Target, anterior gradient protein 2 from Xenopus laevis: EAALRKPKRQAGATDTNGAAKSEPAPVKTKGLKTLDRGWGEDIEWAQTYEEGLAKARENNKPLMVIHHLEDCPYSIALKKAFVADKMAQKLAQEDFIMLNLVHPVADENQSPDGHYVPRVIFIDPSLTVRSDLKGRYGNKLYAYDADDIPELITNMKKAKSFLKTEL

Starting binder, a nanobody (VHH): QLQLVESGGGLVQPGGSLRLSCAASGFTISENSMAWVRQPHGKGLEYIATIFRKESSIWYSDSVKGRFTISRDNAKNTLYLQMNSLKPEDTAMYYCAKTHGYGYDDDGFDYKGQGTQVTVSS

Backbone model:
């Protein structure tokens, strides 16, 4: 069977927020204090990937990176479930450096197994990507759907225990 | 081994209704996110409806919201699309798909069927 083509075309990869080799995303809104983009206004959100990595190292906390797209039905559903879950919000507020990035991102280091959304990637303070913290899909390691919040919470808890070689 | 077979398409007048069916085999639809996508002749694919594993979340595109209803019968392992108030703009090949997300330049589907044609014309 031929692969389905997506009916909605996204902006090209040249206009991304969080690109690792460039300045932080150019759209800094003075009225958007936390840059939560609906993922939780009580969470302190890093603005860029570089800032997130720096804060993770400085505070010895894991970095949780959420890649999403504003009009993606899967991203919207995951966001709704994440905001509604009190444990997920509490963990994010207290134990993590949090970052959300609007797809697409140009830096391939931020897309270790593809450009799909939504995806959630955990990074140790050593800056090691936690490829051991997987969702339920074998070929898309970091994919979560809205019904996977329990699995996401389990992985958030595991992310607080860093890989031993990075201590 | 996975198979999705769409049926129920046909020729219908504007304002009419059709019910599409998608029989699944080789996997359990209740354990997966499922979608209906359509492709008008000579155009790209459009996601129109998604039902998530637990049916706690259902999404519709703005183009069909309020007119189309996605559902499934887990006992029959079958996905449905009830299409009401059909318009000429709904003319397309309709596919059901087993999905896991949305991919930029990549397919977000694990598998799709061969499709069923819906034609809305007077």
């Amino acid at each position: 069977e031929a692969a389905l083509r997506k009916p909605k075309r996204q902006a090209g990869a040249t206009d991304t927020n969080g690109a690792a080799k460039s300045e932080p995303a150019p759209v800094k809104t003075k009225g958007l204090k936390t840059l939560d983009r609906g993922w939780g206004e009580d969470i302190e959100w890093a603005q860029t990937y570089e800032e997130g990595l720096a804060k993770a190292r400085e505070n010895n906390k894991p970095l949780m990176v959420i890649h999403h797209l504003e009009d993606c039905p899967y991203s919207i559903a995951l966001k709704k479930a994440f905001v509604a879950d009190k444990m997920a919000q509490k963990l994010a507020q207290e134990d993590f450096i949090m970052l959300n990035l609007v797809h697409p991102v140009a830096d391939e280091n931020q897309s270790p197994d593809g450009h799909y959304v939504p995806r959630v990637i955990f990074i140790d303070p050593s800056l090691t990507v936690r490829s051991d913290l997987k969702g339920r899909y074998g070929n898309k390691l970091y994919a979560y759907d809205a019904d996977d919040i329990p699995e996401l919470i389990t992985n958030m808890k595991k992310a607080k225990s860093f890989l031993k070689t990075e201590l | 081994q996975l198979q999705l077979v769409e049926s129920g398409g046909g020729l219908v007048q504007p304002g009419g209704s059709l019910r599409l069916s998608c029989a699944a085999s080789g996997f359990t639809i209740s354990e997966n996110s499922m979608a209906w996508v359509r492709q008008p002749h000579g155009k790209g694919l459009e996601y129109i409806a998604t039902i998530f594993r637990k049916e706690s979340s259902i999404w519709y595109s703005d183009s069909v919201k309020g007119r189309f209803t996605i559902s499934r019968d887990n006992a029959k392992n079958t996905l449905y699309l009830q299409m009401n108030s059909l318009k000429p703009e709904d003319t397309a090949m309709y596919y059901c798909a087993k999905t896991h997300g949305y991919g930029y330049d990549d397919d977000g589907f694990d598998y799709k069927g061969q499709g069923t044609q819906v034609t809305v014309s007077s």

The target site includes a helical patch (Pro73, Tyr74, Ala77) beside Leu69 and Cys72, a loop from His115 to Pro118, and a charged stretch from Arg136 to Asp148. Numbering is sequential along each chain, not by an antibody scheme. All structures and binding effects here are computational predictions, with no experiments behind them. Each variant mutates the reference, the best binder so far, initially the starting nanobody.

Q: What do p.Trp59Leu, at the edge of CDR2, and p.Asp106Leu, in CDR3, do?

A: They are expected to hurt and are dropped. Leucines replace an aromatic ring and a negative charge, but neither design can be placed reliably on the target, so contacts offer no explanation.

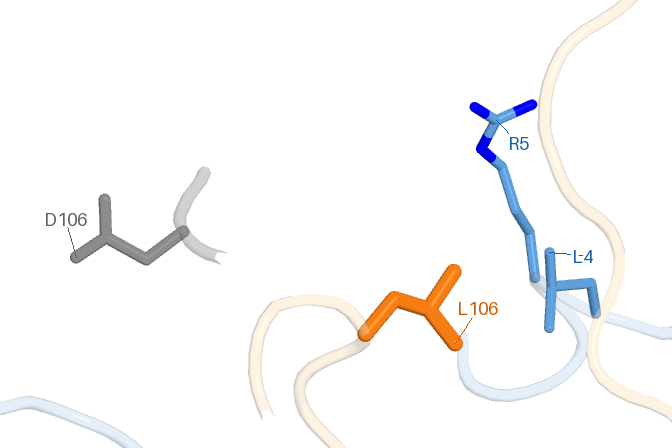
p.Asp106Leu near target Leu4 and Arg5, with the old binder overlaid on the new pose (old side chain gray, new orange, target blue). These views use one predicted model apiece and draw its polar contacts as dashes; the discussion ignores those that don't recur across predictions.

Q: What about p.Asp106Glu alone?

A: Computed binding goes up, making this the reference. Glutamate keeps the charge and adds a methylene group. The binder now has a credible pose, but its Glu106 makes no lasting target contact, so the cause is unclear.

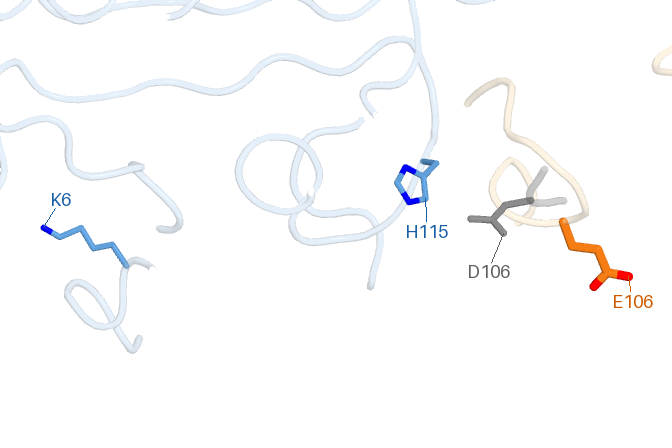
p.Asp106Glu with target Lys6 and His115.

Q: How do p.Glu55Ser in CDR2 and p.Gly101Ala in CDR3 fare?

A: They are predicted to boost binding, and both are kept. Binder position 55 has no steady partner either way. Binder Gly101 grazes target Tyr74, Val117 and Pro118, whereas alanine rests against target Tyr116 and Lys140. The CDR3 backbone also gains hydrogen bonds to that lysine, though binder Thr99 loses its bond to target Tyr74. The added methyl may seat the loop better, but its effect is not isolated.

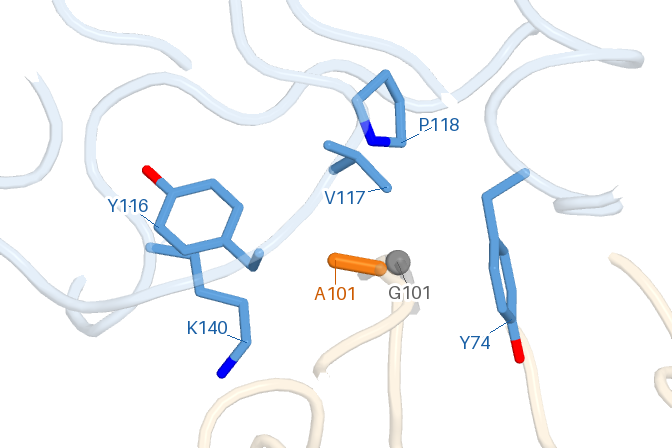
p.Gly101Ala among target Tyr74, Tyr116, Val117, Pro118 and Lys140.

Q: What follows from p.Tyr102Val and p.Asp107His, both in CDR3?

A: The variant is expected to be a weaker binder, so the reference stands. Valine keeps the backbone hydrogen bond to target Val117 and touches target Tyr74, but no longer reaches target Leu69. Histidine loses the aspartate's hydrogen bonds to target His115 and Lys140. Either loss could loosen the loop.

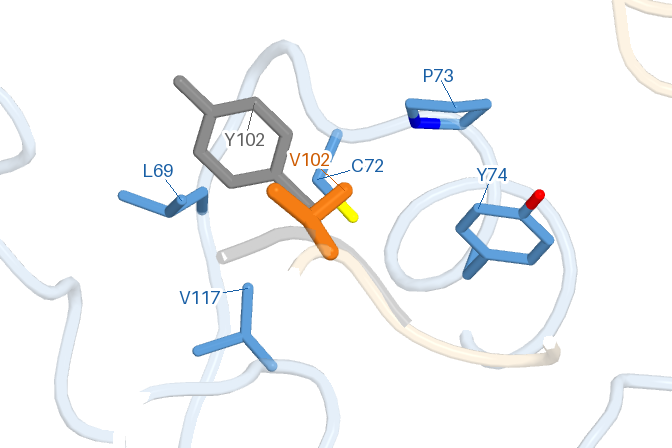
p.Tyr102Val with target Leu69, Cys72, Tyr74 and Val117.

Q: What happens with p.Ser33Pro in CDR1 and p.Phe52Met in CDR2?

A: Together they are predicted to stabilize the complex, and they join the reference. Proline trades serine's hydrogen bond to target Asp145 for packing against that residue and target Tyr137. Methionine retains phenylalanine's contacts with target Tyr74 and Ala77, but not Pro73. The binder shifts, and its Arg53 gains a salt bridge to target Asp145. A rigid proline and a flexible methionine may together allow a better fit against the acidic stretch.

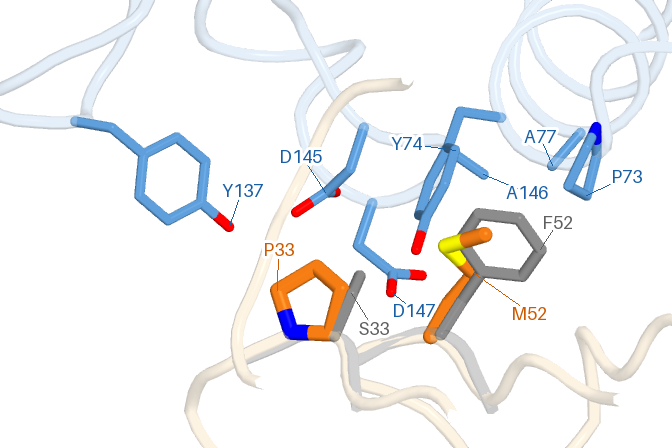
p.Phe52Met and p.Ser33Pro near target Pro73, Tyr74, Ala77, Tyr137 and Asp145, with the old binder overlaid.

Q: How does binding respond to p.Trp59Ser with p.Tyr102Leu?

A: Computed binding goes down, and neither is kept. Serine only brushes target Pro73, where tryptophan offers a broad ring. Leucine holds target Cys72 and Val117 but loses Lys6, Leu69 and Tyr74. Both smaller side chains probably leave useful surface uncovered.

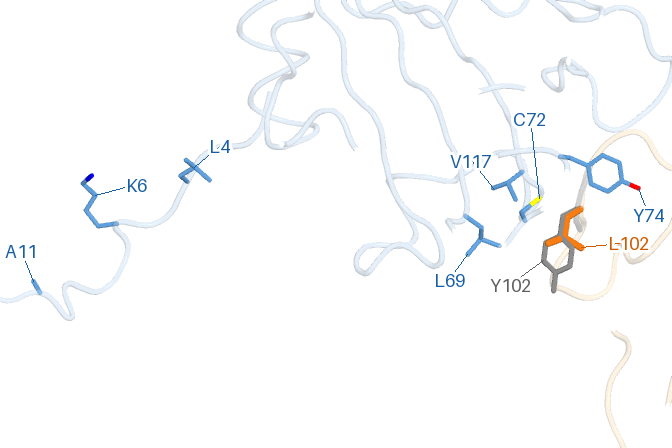
p.Tyr102Leu with target Lys6, Leu69, Cys72, Tyr74 and Val117.

Q: And p.Arg53Asn, in CDR2, with p.Tyr102Phe?

A: This pair is expected to hurt greatly and is discarded. Neutral asparagine hydrogen-bonds to target Asp147 but cannot replace arginine's salt bridges to target Asp145 and Asp148. Phenylalanine, lacking the hydroxyl, keeps target Leu69, Cys72 and Val117 but loses Lys6 and Tyr74. Lost charge pairing is a plausible cause, although the hydroxyl may matter too.

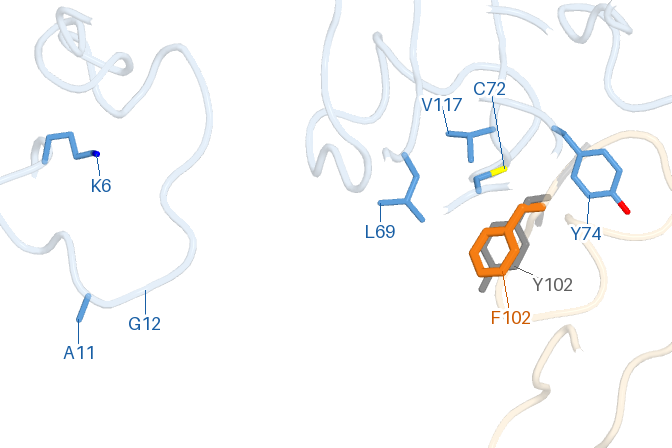
p.Tyr102Phe with target Lys6, Leu69, Cys72, Tyr74 and Val117.

Q: What comes of p.Lys54His in CDR2 and p.Gly103Ile in CDR3?

A: Computed binding is essentially unchanged, so the reference stays. Histidine gives up lysine's contacts with target Asp147. Isoleucine leans on target Lys140, whereas glycine only skims target His115 and Tyr116. The gain and loss may cancel.

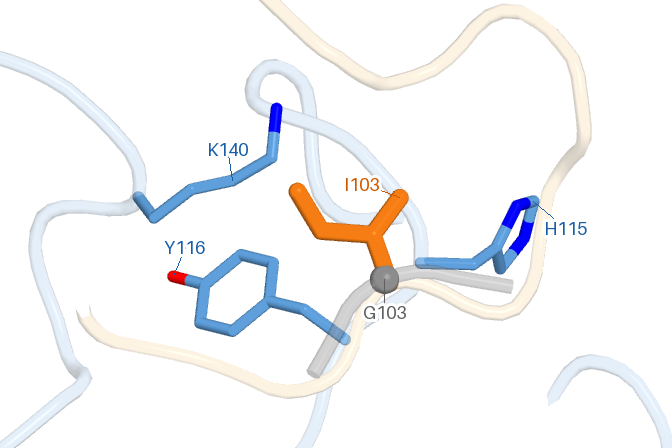
p.Gly103Ile with target His115, Tyr116 and Lys140.

Q: What is the effect of p.Thr50Tyr, where CDR2 begins, and p.Phe109Glu, in CDR3?

A: They are predicted to diminish binding sharply and are dropped. Threonine sits against target Pro73, while tyrosine meets target Tyr74 and hydrogen-bonds to target Asp145. The pose moves, and binder Arg53 loses its salt bridge to that aspartate, suggesting that the bulky ring displaces a better interaction. Glutamate finds no steady partner, where phenylalanine lightly touches target Lys140.

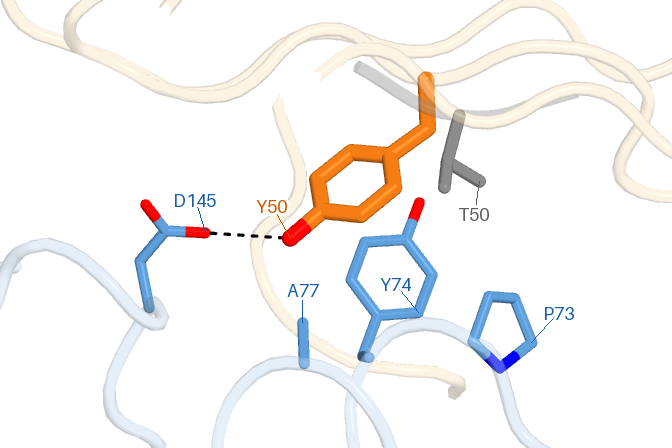
p.Thr50Tyr with target Pro73, Tyr74, Ala77 and Asp145.

Q: What if CDR3 takes p.His100Asp and p.Asp105Ser?

A: The variant is expected to be a much weaker binder and is set aside. Histidine lies against target Tyr137, Asn139 and Lys140 and hydrogen-bonds to that loop's backbone. Aspartate still touches the tyrosine and bonds to the asparagine, but loses the lysine, so shape may count for more than opposite charge here. At binder position 105, serine replaces a faint touch on target His115 with contacts to target Arg5 and Tyr116, apparently without compensating.

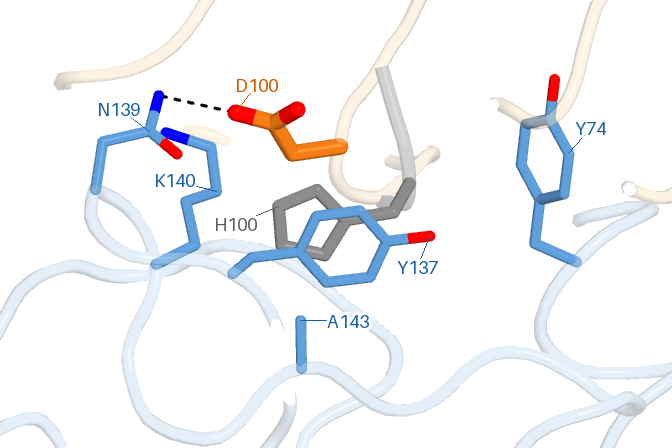
p.His100Asp with target Tyr137, Asn139 and Lys140.

Q: How do p.Ser57Thr in CDR2 and p.Gly108Asp in CDR3 compare with the reference?

A: They are expected to help, and both are carried forward. Threonine, with its extra methyl, settles against target Ala77, which serine only grazes. Aspartate replaces glycine's backbone hydrogen bond to target Lys140 with a salt bridge. Closer packing and charge pairing may each contribute.

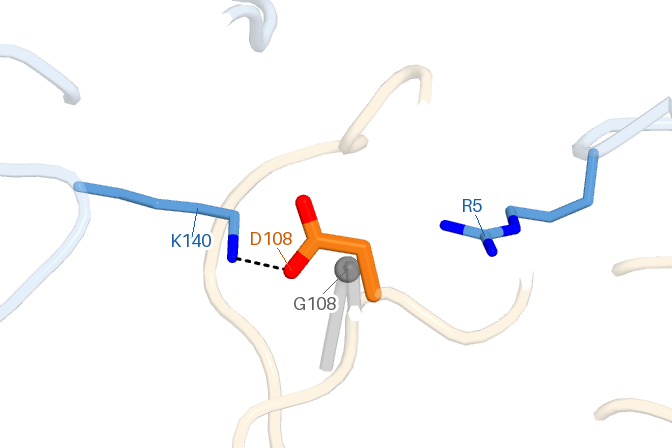
p.Gly108Asp with target Arg5 and Lys140.

Q: What results from p.Arg53Thr with p.Glu106Asp?

A: They are predicted to destabilize the complex and are not kept. Threonine, like asparagine earlier, hydrogen-bonds to target Asp147 but forfeits the salt bridges to target Asp145 and Asp148. Binder Asp106 pairs with target Arg5 where glutamate has no steady partner, yet aspartate was also the poorer option in the earlier direct comparison. Both mutations may carry a cost.

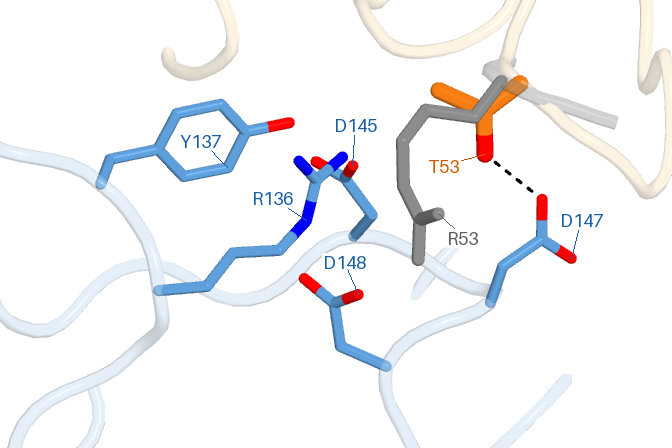
p.Arg53Thr with target Arg136, Asp145, Asp147 and Asp148.

Q: What about p.Met52Phe with p.Asp108Gly?

A: Computed binding goes down, leaving the reference in place. Phenylalanine touches target Ala77 as well as Tyr74, methionine's partner, but glycine loses the salt bridge to target Lys140. The binder also shifts, lifting its Pro33 off target Tyr137 and its Thr50 off target Pro73. Either the missing charge or the altered fit could be responsible.

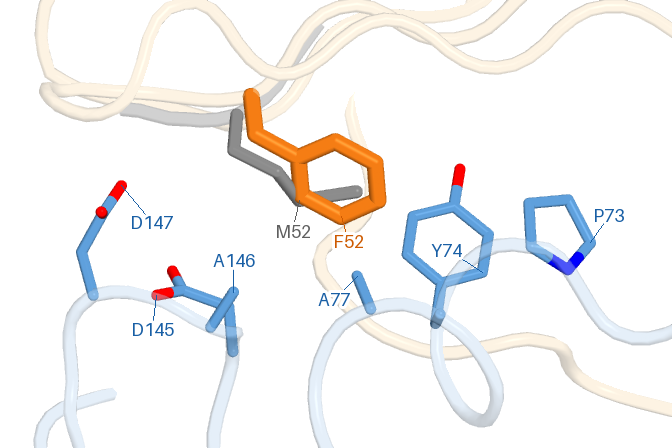
p.Met52Phe with target Pro73, Tyr74, Ala77 and Asp145.

Q: And if p.Met52Phe comes with p.Glu106Ser?

A: This pairing is predicted to diminish binding and is dropped. Binder position 106 has no lasting contact before or after. Phenylalanine adds target Ala77 and Asp145 to the Tyr74 contact, but binder Thr50 again leaves target Pro73, and binder Asp108 loses its salt bridge. The stiff ring may gain local contacts at the expense of the wider fit, though it is never tested alone.

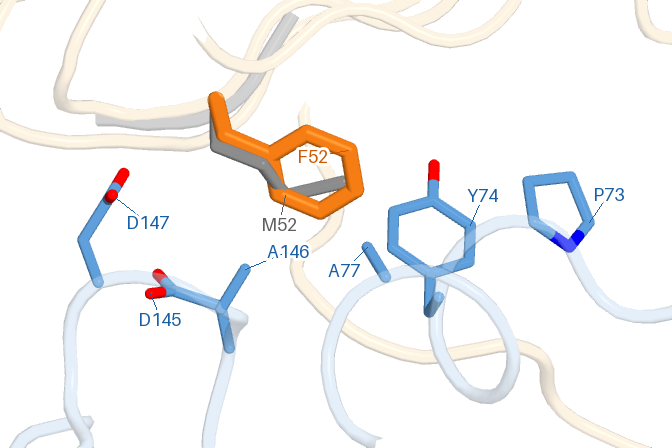
p.Met52Phe near target Pro73, Tyr74, Ala77 and Asp145, with the old binder overlaid.

The best design carries p.Ser33Pro, p.Phe52Met, p.Glu55Ser, p.Ser57Thr, p.Gly101Ala, p.Asp106Glu and p.Gly108Asp. It is expected to be a far stronger binder than the start, and its interface is modelled with confidence.

Final sequence: QLQLVESGGGLVQPGGSLRLSCAASGFTISENPMAWVRQPHGKGLEYIATIMRKSSTIWYSDSVKGRFTISRDNAKNTLYLQMNSLKPEDTAMYYCAKTHAYGYDEDDFDYKGQGTQVTVSS

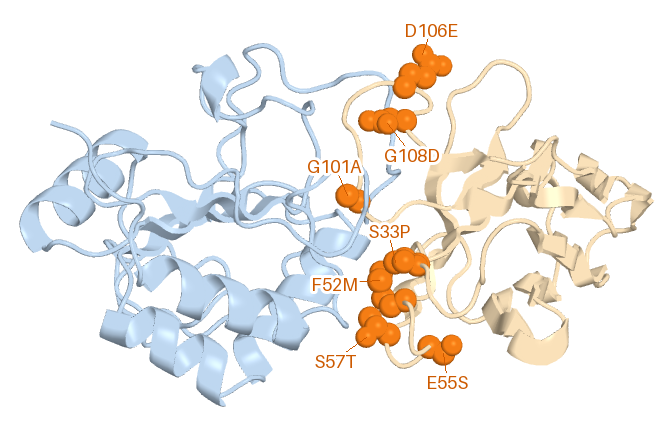
The whole final complex, target pale blue and binder pale orange, with side chains that differ from the start as orange spheres.

For this target, the predictions favor matched charges: a long, positive Arg53 on the binder for target Asp145 and Asp148, and an acidic Asp108 for target Lys140. Binder Pro33 supplies a compact ring against target Tyr137 and Asp145. On the helical patch, they favor the binder's small Thr50 and aromatic Trp59 against target Pro73, its flexible Met52 against target Tyr74, and its Thr57 against target Ala77.

In CDR3, they favor binder His100 along target Tyr137, Asn139 and Lys140, and a small Ala101 against target Tyr116. Binder Tyr102 and Tyr104 cover target Leu69 while pairing backbone to backbone with target Val117 and His115, respectively. Glutamate is preferred at binder position 106, for reasons the contacts do not reveal.

The predictions disfavor variants that neutralize binder position 53, replace its Tyr102, shrink its Trp59, put aromatic rings at 50 or 52, or place aspartate at 100. Since these mutations come in pairs, each individual preference remains an inference.